Mutating a minibinder against a cyanobacterial PPPDE domain protein

The target is a PPPDE domain-containing protein from Cyanophyceae, and the sequence used here may be only one domain of it. Its binding site combines a largely hydrophobic helical surface, strands bearing lysine and arginine, and the loops around them.

Target sequence: MIFWEKRMNNKFEYPIGSIIQLTSHDYPHCGVVVDHNRSVELIAQKDQSKRKMICKLVLIDFSIANEHPISDGLPEYTLRRLPTTSWNTSEIKQRVRHLKSKYHDSDYHIVYNNCQHFAWELATGEAKSPDASKFRMIGGLVGWAMHKKDFGSASSNGSKSLEGLSCELDRFLVPV

Starting minibinder, 72 residues: PSAELIAEFIMNKKLDKASDILFDLIIDDFEKNGGSQENIDLLKKNSKPAKAIIKFYLQQKVFKIEDQLDKQ

The two are predicted to dock like this:
């Protein structure tokens, strides 16, 4: 009974095309249900050789607790959005194949090109993030504060501001 | 008071710890230098995604500095 209840508590059935949110991670990470127990998700990966964060599309079986690359402990999900269109497996797979060429190995950006943009484009046809306005504002505030420390102002031109922030970190990172 | 500690964490690629400390310093700076209370409240209410964004920015800075060092 205890094992049965633990398995039942860790499994949810979601319709194909549902957007689910990982609750076992601090950032509101989203994926899309593509069959009974699996989702397709965009994961940020550090590519040290390219010196970039890149997008990786992965298939997650959310019935298997130890296979999520970014979960803090056992992966847990909540439903973020029900589909407005009825999907079958073949239809959702075809859309995933189409979007893979756009997203897989593309440059990851936590505000402008992340898991939510992929999830919403797959589910709705529009690359958007419902948290984008909030994260854009937060990103602007912390980016400005981090930049302002040595320069006195944030600059939309960017070149002077970026040089100063780079010099500050250079002093702390040299020599390694 | 923590600039040296932040630099140490960045040099050891412990960006989680660096972002935690830097978030607190940003909040303190806004509180002391007349930042809008609405903006301070926004950051405090969203501390976890704010720290994730700071960590992303720090990783970008590390990549940029590494590229510059390779060119020198």

Every structure and binding effect described here is computed, and none is measured.

In the starting design, binder helices 2 and 3 lie against the target helix that carries M137, I138, L141, V142 and M146. Binder helix 4 touches the same helix and runs from the target loop at D26 and Y27 to the strands holding K46, R51 and M53. Each mutant is made from, and compared with, the best design so far, called the current lead.

The first mutant is L22R/L43P, and its predicted binding is much worse. Binder L22, in helix 2, normally rests on target M146, and L43, in helix 3, on target I138 and L141. The mutant cannot be placed reliably on the target. Arginine brings charge to a nonpolar contact and proline tends to break helices, so either could be responsible.

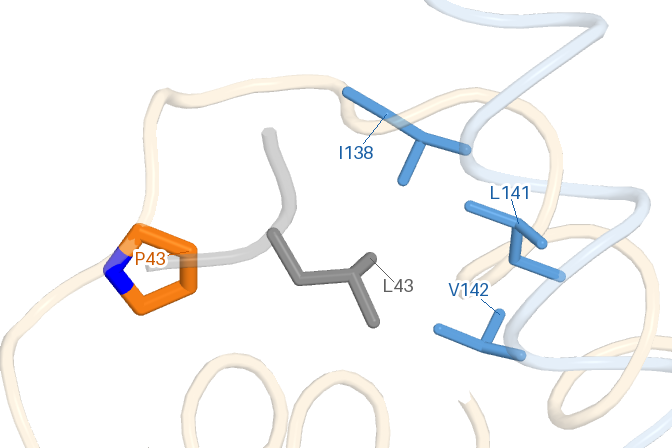
L43P laid onto the earlier pose, with the old side chain in gray, the new one in orange, and target I138, L141 and V142 in blue. Throughout, dashed lines are the polar contacts of just the one model drawn; the text follows the consensus of the predictions, so the two can differ.

In silico, P49T should leave affinity about the same. Threonine, near the start of helix 4, meets target Y27 and F135 as the proline does. The binder shifts, bringing its I53 against target G139 while its N46 loses a hydrogen bond to target K134. These changes may offset each other, and the starting design remains the current lead.

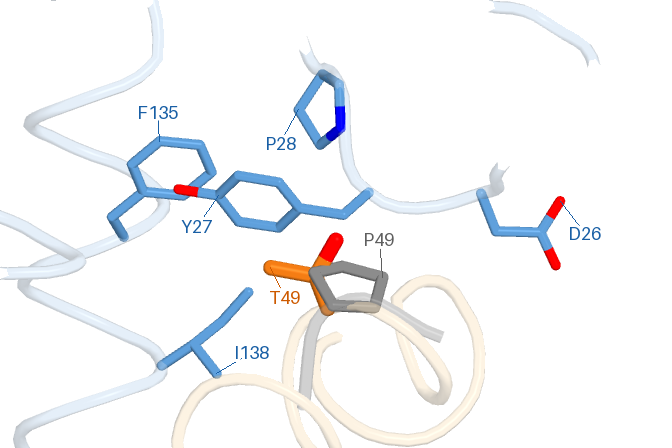
P49T beside target D26, Y27, F135 and I138.

Relative to the current lead, F56S/F63D is predicted to weaken the association greatly. Both phenylalanines belong to helix 4: F56 sits among target M53, Y108, H109 and I110, and F63 lies across target K46, R51, K52 and M53. No dependable model of the complex emerges. Losing so much aromatic surface is a likely cause, though the pair does not show which ring matters more.

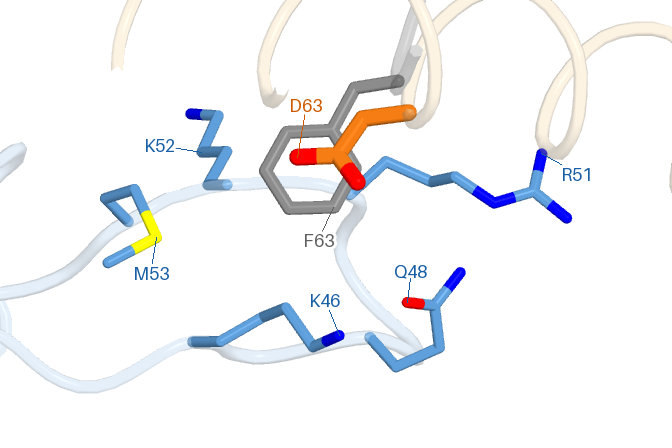
F63D laid onto the earlier pose, near target K46, R51, K52 and M53.

For F63D alone, the computed verdict is worse binding. Aspartate forms a salt bridge with target K46 and still touches R51, but gives up K52 and M53. As the binder moves, its E66 also loses a hydrogen bond to target Q48. A complementary charge apparently cannot replace a ring lying along the hydrocarbon stems of these side chains.

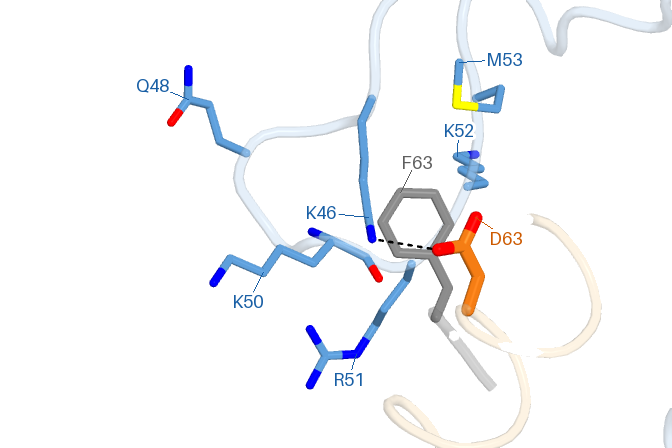
F63D among target K46, Q48, R51, K52 and M53.

According to the modelling, Q60Y should raise affinity. The glutamine in helix 4 only grazes target M53. In a shifted pose, tyrosine lies against target K52 and M53 and hydrogen bonds to the M53 backbone. An exposed strand offers both side chains to cover and backbone groups to satisfy, and tyrosine seems suited to doing both. This mutant becomes the current lead.

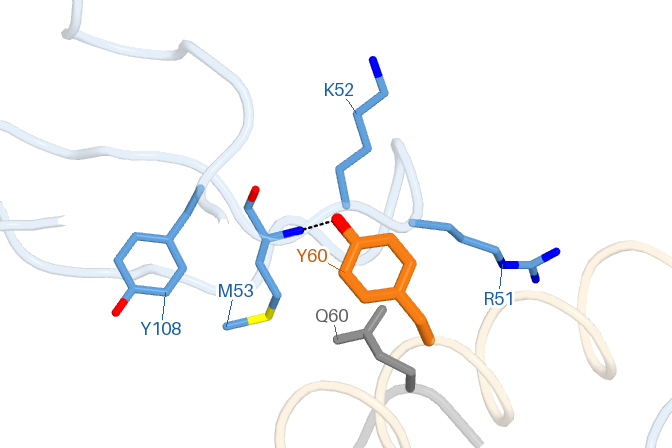
Q60Y with target R51, K52, M53 and Y108.

Compared with this new lead, F63M/E66Q is expected to associate far more weakly. Methionine reaches the same target residues as F63. Further along helix 4, however, E66 has a salt bridge and a backbone hydrogen bond with target R51 and a hydrogen bond to Q48, whereas Q66 merely brushes R51. Both the missing ring and the lost polar contacts could contribute.

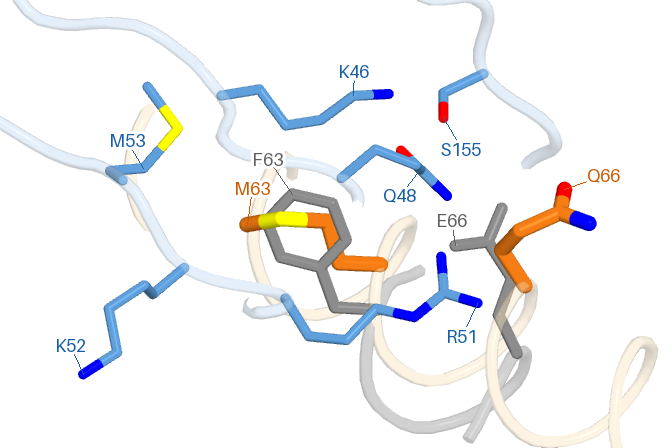
F63M/E66Q facing target K46, Q48, R51, K52 and M53.

The computed verdict on L43F/I53T is much poorer binding. In the current lead, L43 touches target I138 and L141, while I53, in helix 4, touches target I110 and I138. The mutant has no trustworthy pose from which to read new contacts. Phenylalanine may be too bulky for the first position, or threonine too small and polar for the second.

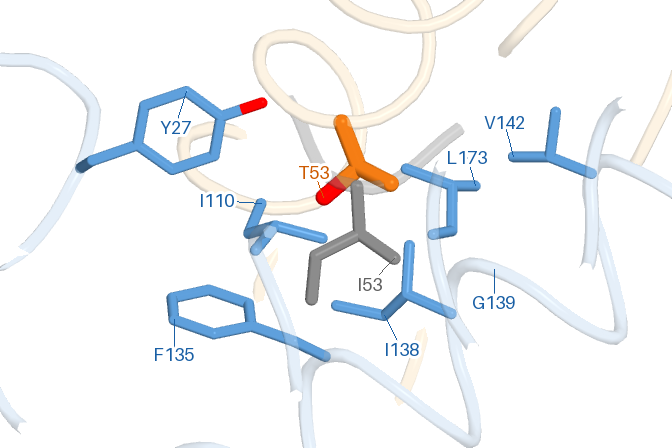
I53T near target I110, F135, I138 and G139.

By itself, F63M should lower modelled affinity sharply. The ring's contacts with target K46, R51, K52 and M53 give way to a complex too uncertain to interpret. This mutation is therefore enough for a large loss, even with binder E66 intact. Hydrophobicity alone seems insufficient here, perhaps because a flexible chain lacks the broad, rigid face of phenylalanine.

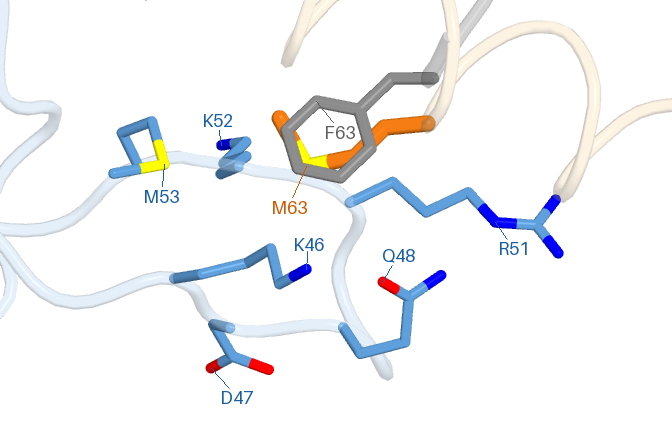
F63M laid onto the earlier pose, beside target K46, R51, K52 and M53.

Against the current lead, L43I/I53L greatly weakens the predicted association. I43 keeps target L141 but loses I138, while L53 keeps target I110 and I138 and adds G139. The binder shifts, so that its I6 and L22 meet target F151 and its K13 meets target N157. These added contacts do not rescue it. Since leucine and isoleucine are isomers, side-chain shape probably matters at one or both positions.

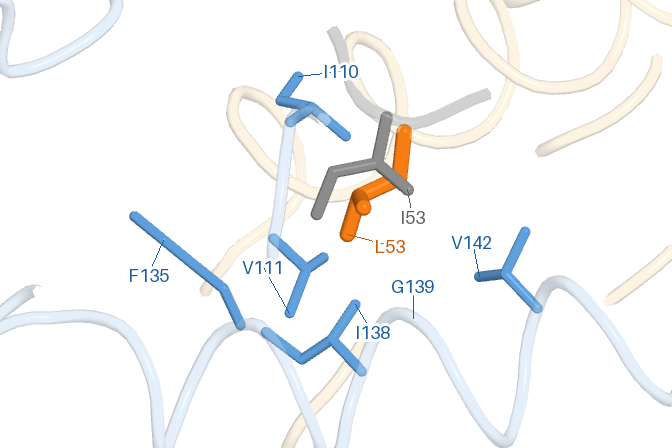
I53L with target I110, F135, I138, G139 and V142.

For L42I, the prediction is worse binding. This leucine in helix 3 spans target M137 and I138, but isoleucine reaches only M137. In the altered pose, binder I10 picks up target L169 and L173, while binder P49 leaves target Y27. Branching closer to the backbone may keep the side chain from covering both of its former partners.

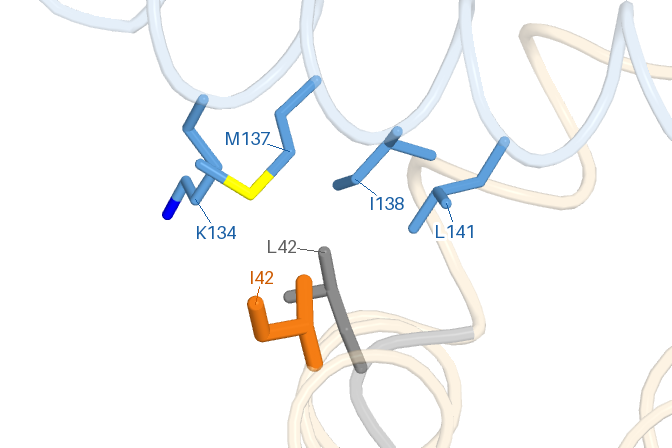
L42I beside target K134, M137, I138 and L141.

In silico, L43Y/L69F should reduce affinity severely. L43 normally lies on target I138 and L141, whereas L69, in helix 4, has no consistent target partner. The mutant's position on the target is unresolved. A large ring could crowd the leucine's site, but position 43 has changed only alongside other mutations, so its responsibility remains an inference.

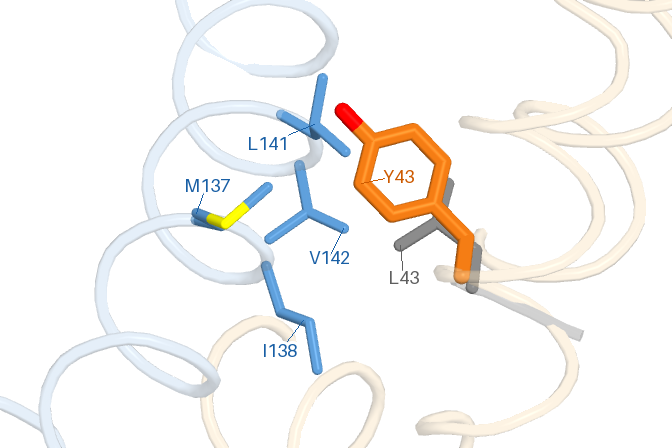
L43Y laid onto the earlier pose, near target M137, I138, L141 and V142.

Relative to the current lead, N46D is expected to weaken the association greatly. This asparagine, in the loop before helix 4, hydrogen bonds to target K134 and rests against K134 and I138. Aspartate trades those contacts for a salt bridge to K134. The binder moves, and its N39, L42 and P49 lose target L141, I138 and Y27, respectively. A neutral amide seems to suit the edge of this hydrophobic patch better than a charge, which is costly to strip of water.

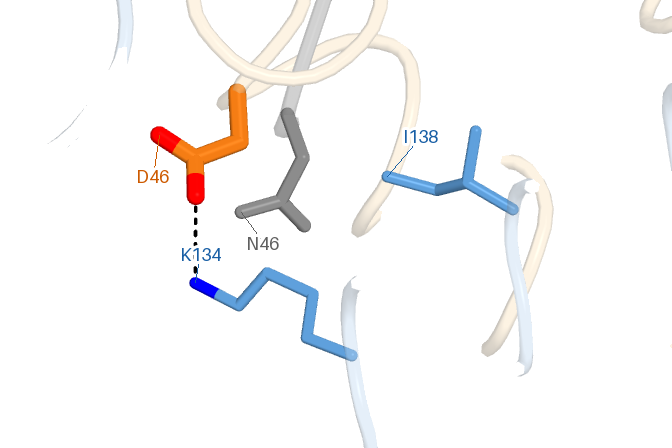
N46D next to target K134 and I138.

The modelled verdict on F63Q/D70T is much worse binding. The mutations remove the ring lying across target K46, R51, K52 and M53, along with the carboxylate near the end of helix 4 that pairs with target R51. No reliable pose remains. The result agrees with the other replacements of F63, but the share due to D70T is unknown.

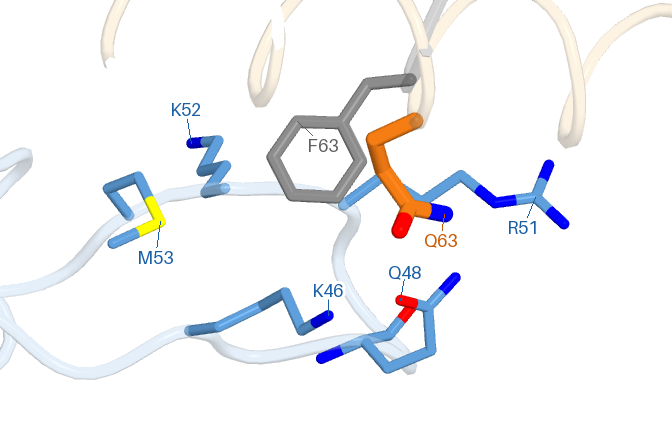
F63Q laid onto the earlier pose, among target K46, Q48, R51, K52 and M53.

By computation, D67Y should lower affinity steeply. D67, in helix 4, forms a salt bridge with target R51, as do binder E66 and D70. With tyrosine there, the complex cannot be modelled with confidence. The arginine may need this acidic partner despite having others, or the ring may simply not fit.

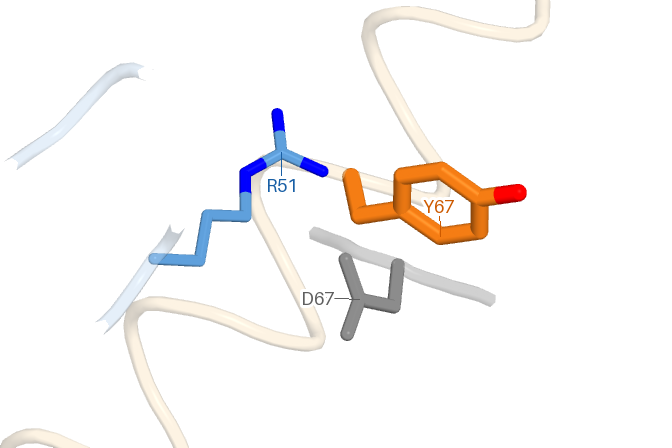
D67Y laid onto the earlier pose, beside target R51.

Compared with the current lead, L42Q weakens the predicted association. Like isoleucine at this position, glutamine retains target M137 and loses I138. The accompanying shift also separates binder L43 from target I138 and binder P49 from target Y27, and breaks the hydrogen bond from binder N46 to target K134. Both replacements suggest that leucine is valuable for its fit against target I138.

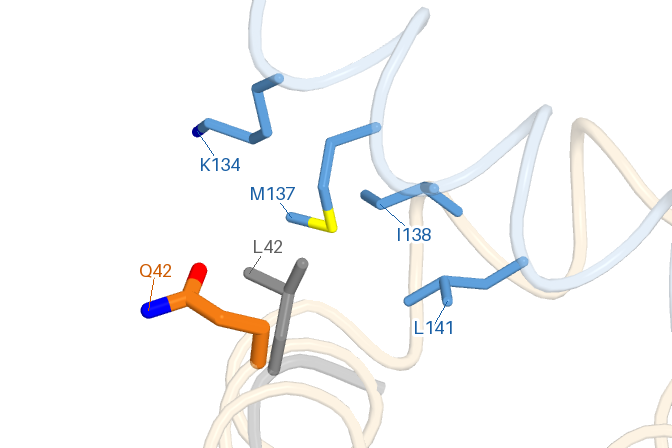
L42Q facing target K134, M137, I138 and L141.

For P49T/A52I, the computed verdict is improved binding. T49 keeps the proline's partners, target Y27 and F135, adds I138, and makes hydrogen bonds to target D26, including a backbone one. A turn along helix 4, I52 touches target Y27 as the alanine does, but with a larger side chain. The pose shifts, and binder S47 and K48 gain backbone hydrogen bonds to target D26, with K48 now resting on target H25 instead of D26. Binder L43 and F56 give up target I138 and H109, respectively.

Aspartate is a good partner for the free backbone NH groups at the start of a helix, and threonine supplies both an NH and a hydroxyl that proline lacks. Yet P49T alone makes little difference in the starting design, so the gain may come from A52I or from the combination, possibly helped by Q60Y. This mutant becomes the current lead, with Q60Y retained.

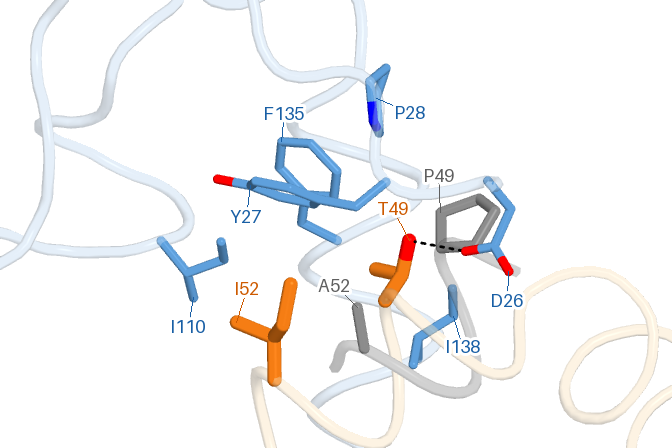
P49T/A52I with target D26, Y27, I110, F135 and I138.

In silico, N39Q should leave affinity essentially unchanged. Either amide, in helix 3, lies against target L141, and the mutant adds a contact between binder M11 and target L173. The position seems to accept the extra length without benefit, and the mutation is not kept.

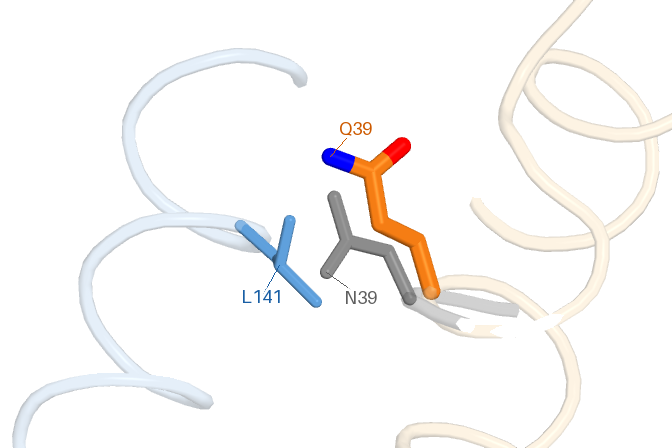
N39Q beside target L141.

Relative to the current lead, L25D/E66Q scarcely alters the predicted association. L25, in helix 2, has no persistent target contact, and D25 only skims target K149. As the pose shifts, binder D29 switches its salt bridge from target K148 to K149, and binder I53 reaches target V142. Q66 loses the salt bridge to target R51 but still lies against it, keeping the backbone hydrogen bond there and the hydrogen bond to target Q48. The charge at position 66 may thus be dispensable in this setting, although compensation by L25D cannot be excluded. Neither mutation is carried forward.

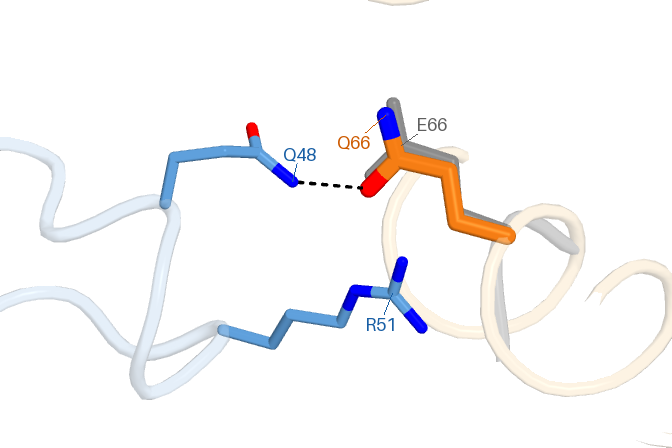
E66Q, with the old binder laid onto the new pose, near target Q48 and R51.

The best design overall is P49T/A52I/Q60Y. It is predicted to bind far better than the starting design, and its interface is modelled with confidence.

Final sequence: PSAELIAEFIMNKKLDKASDILFDLIIDDFEKNGGSQENIDLLKKNSKTAKIIIKFYLQYKVFKIEDQLDKQ

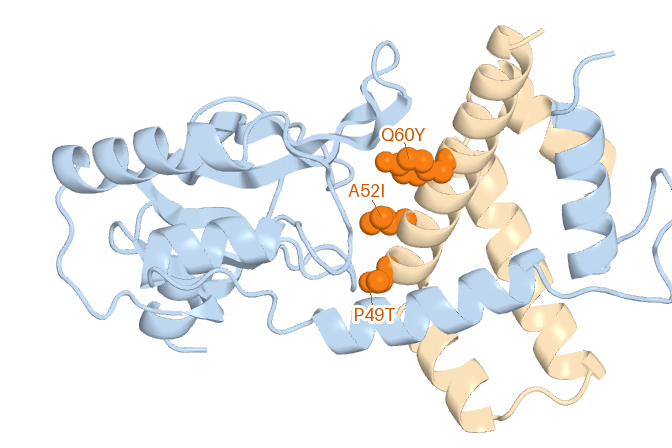
The final complex, with the target in pale blue, the binder in pale orange, and the side chains of P49T, A52I and Q60Y as orange spheres.

The predictions favor a binder whose helix 4 matches each part of the site it crosses. At the target strands, they favor aromatic residues at binder positions 56, 60 and 63, with tyrosine at 60 bonding to the target M53 backbone. Acidic side chains at binder 66, 67 and 70 surround target R51, and the evidence for keeping one is clearest at 67. At the other end of the helix, T49 and I52 are favored together, offering hydrogen bonds to target D26 and a nonpolar surface to target Y27.

Against the hydrophobic target helix, the predictions favor keeping binder L42 and the neutral N46, and probably L43 and I53, which are changed only in double mutants. Binder I54 and Y57 also cover this surface but are untested. The changes to avoid are replacing the F63 ring with a polar or flexible chain, reshaping the aliphatic side chains around target I138, and giving up close packing for a new salt bridge.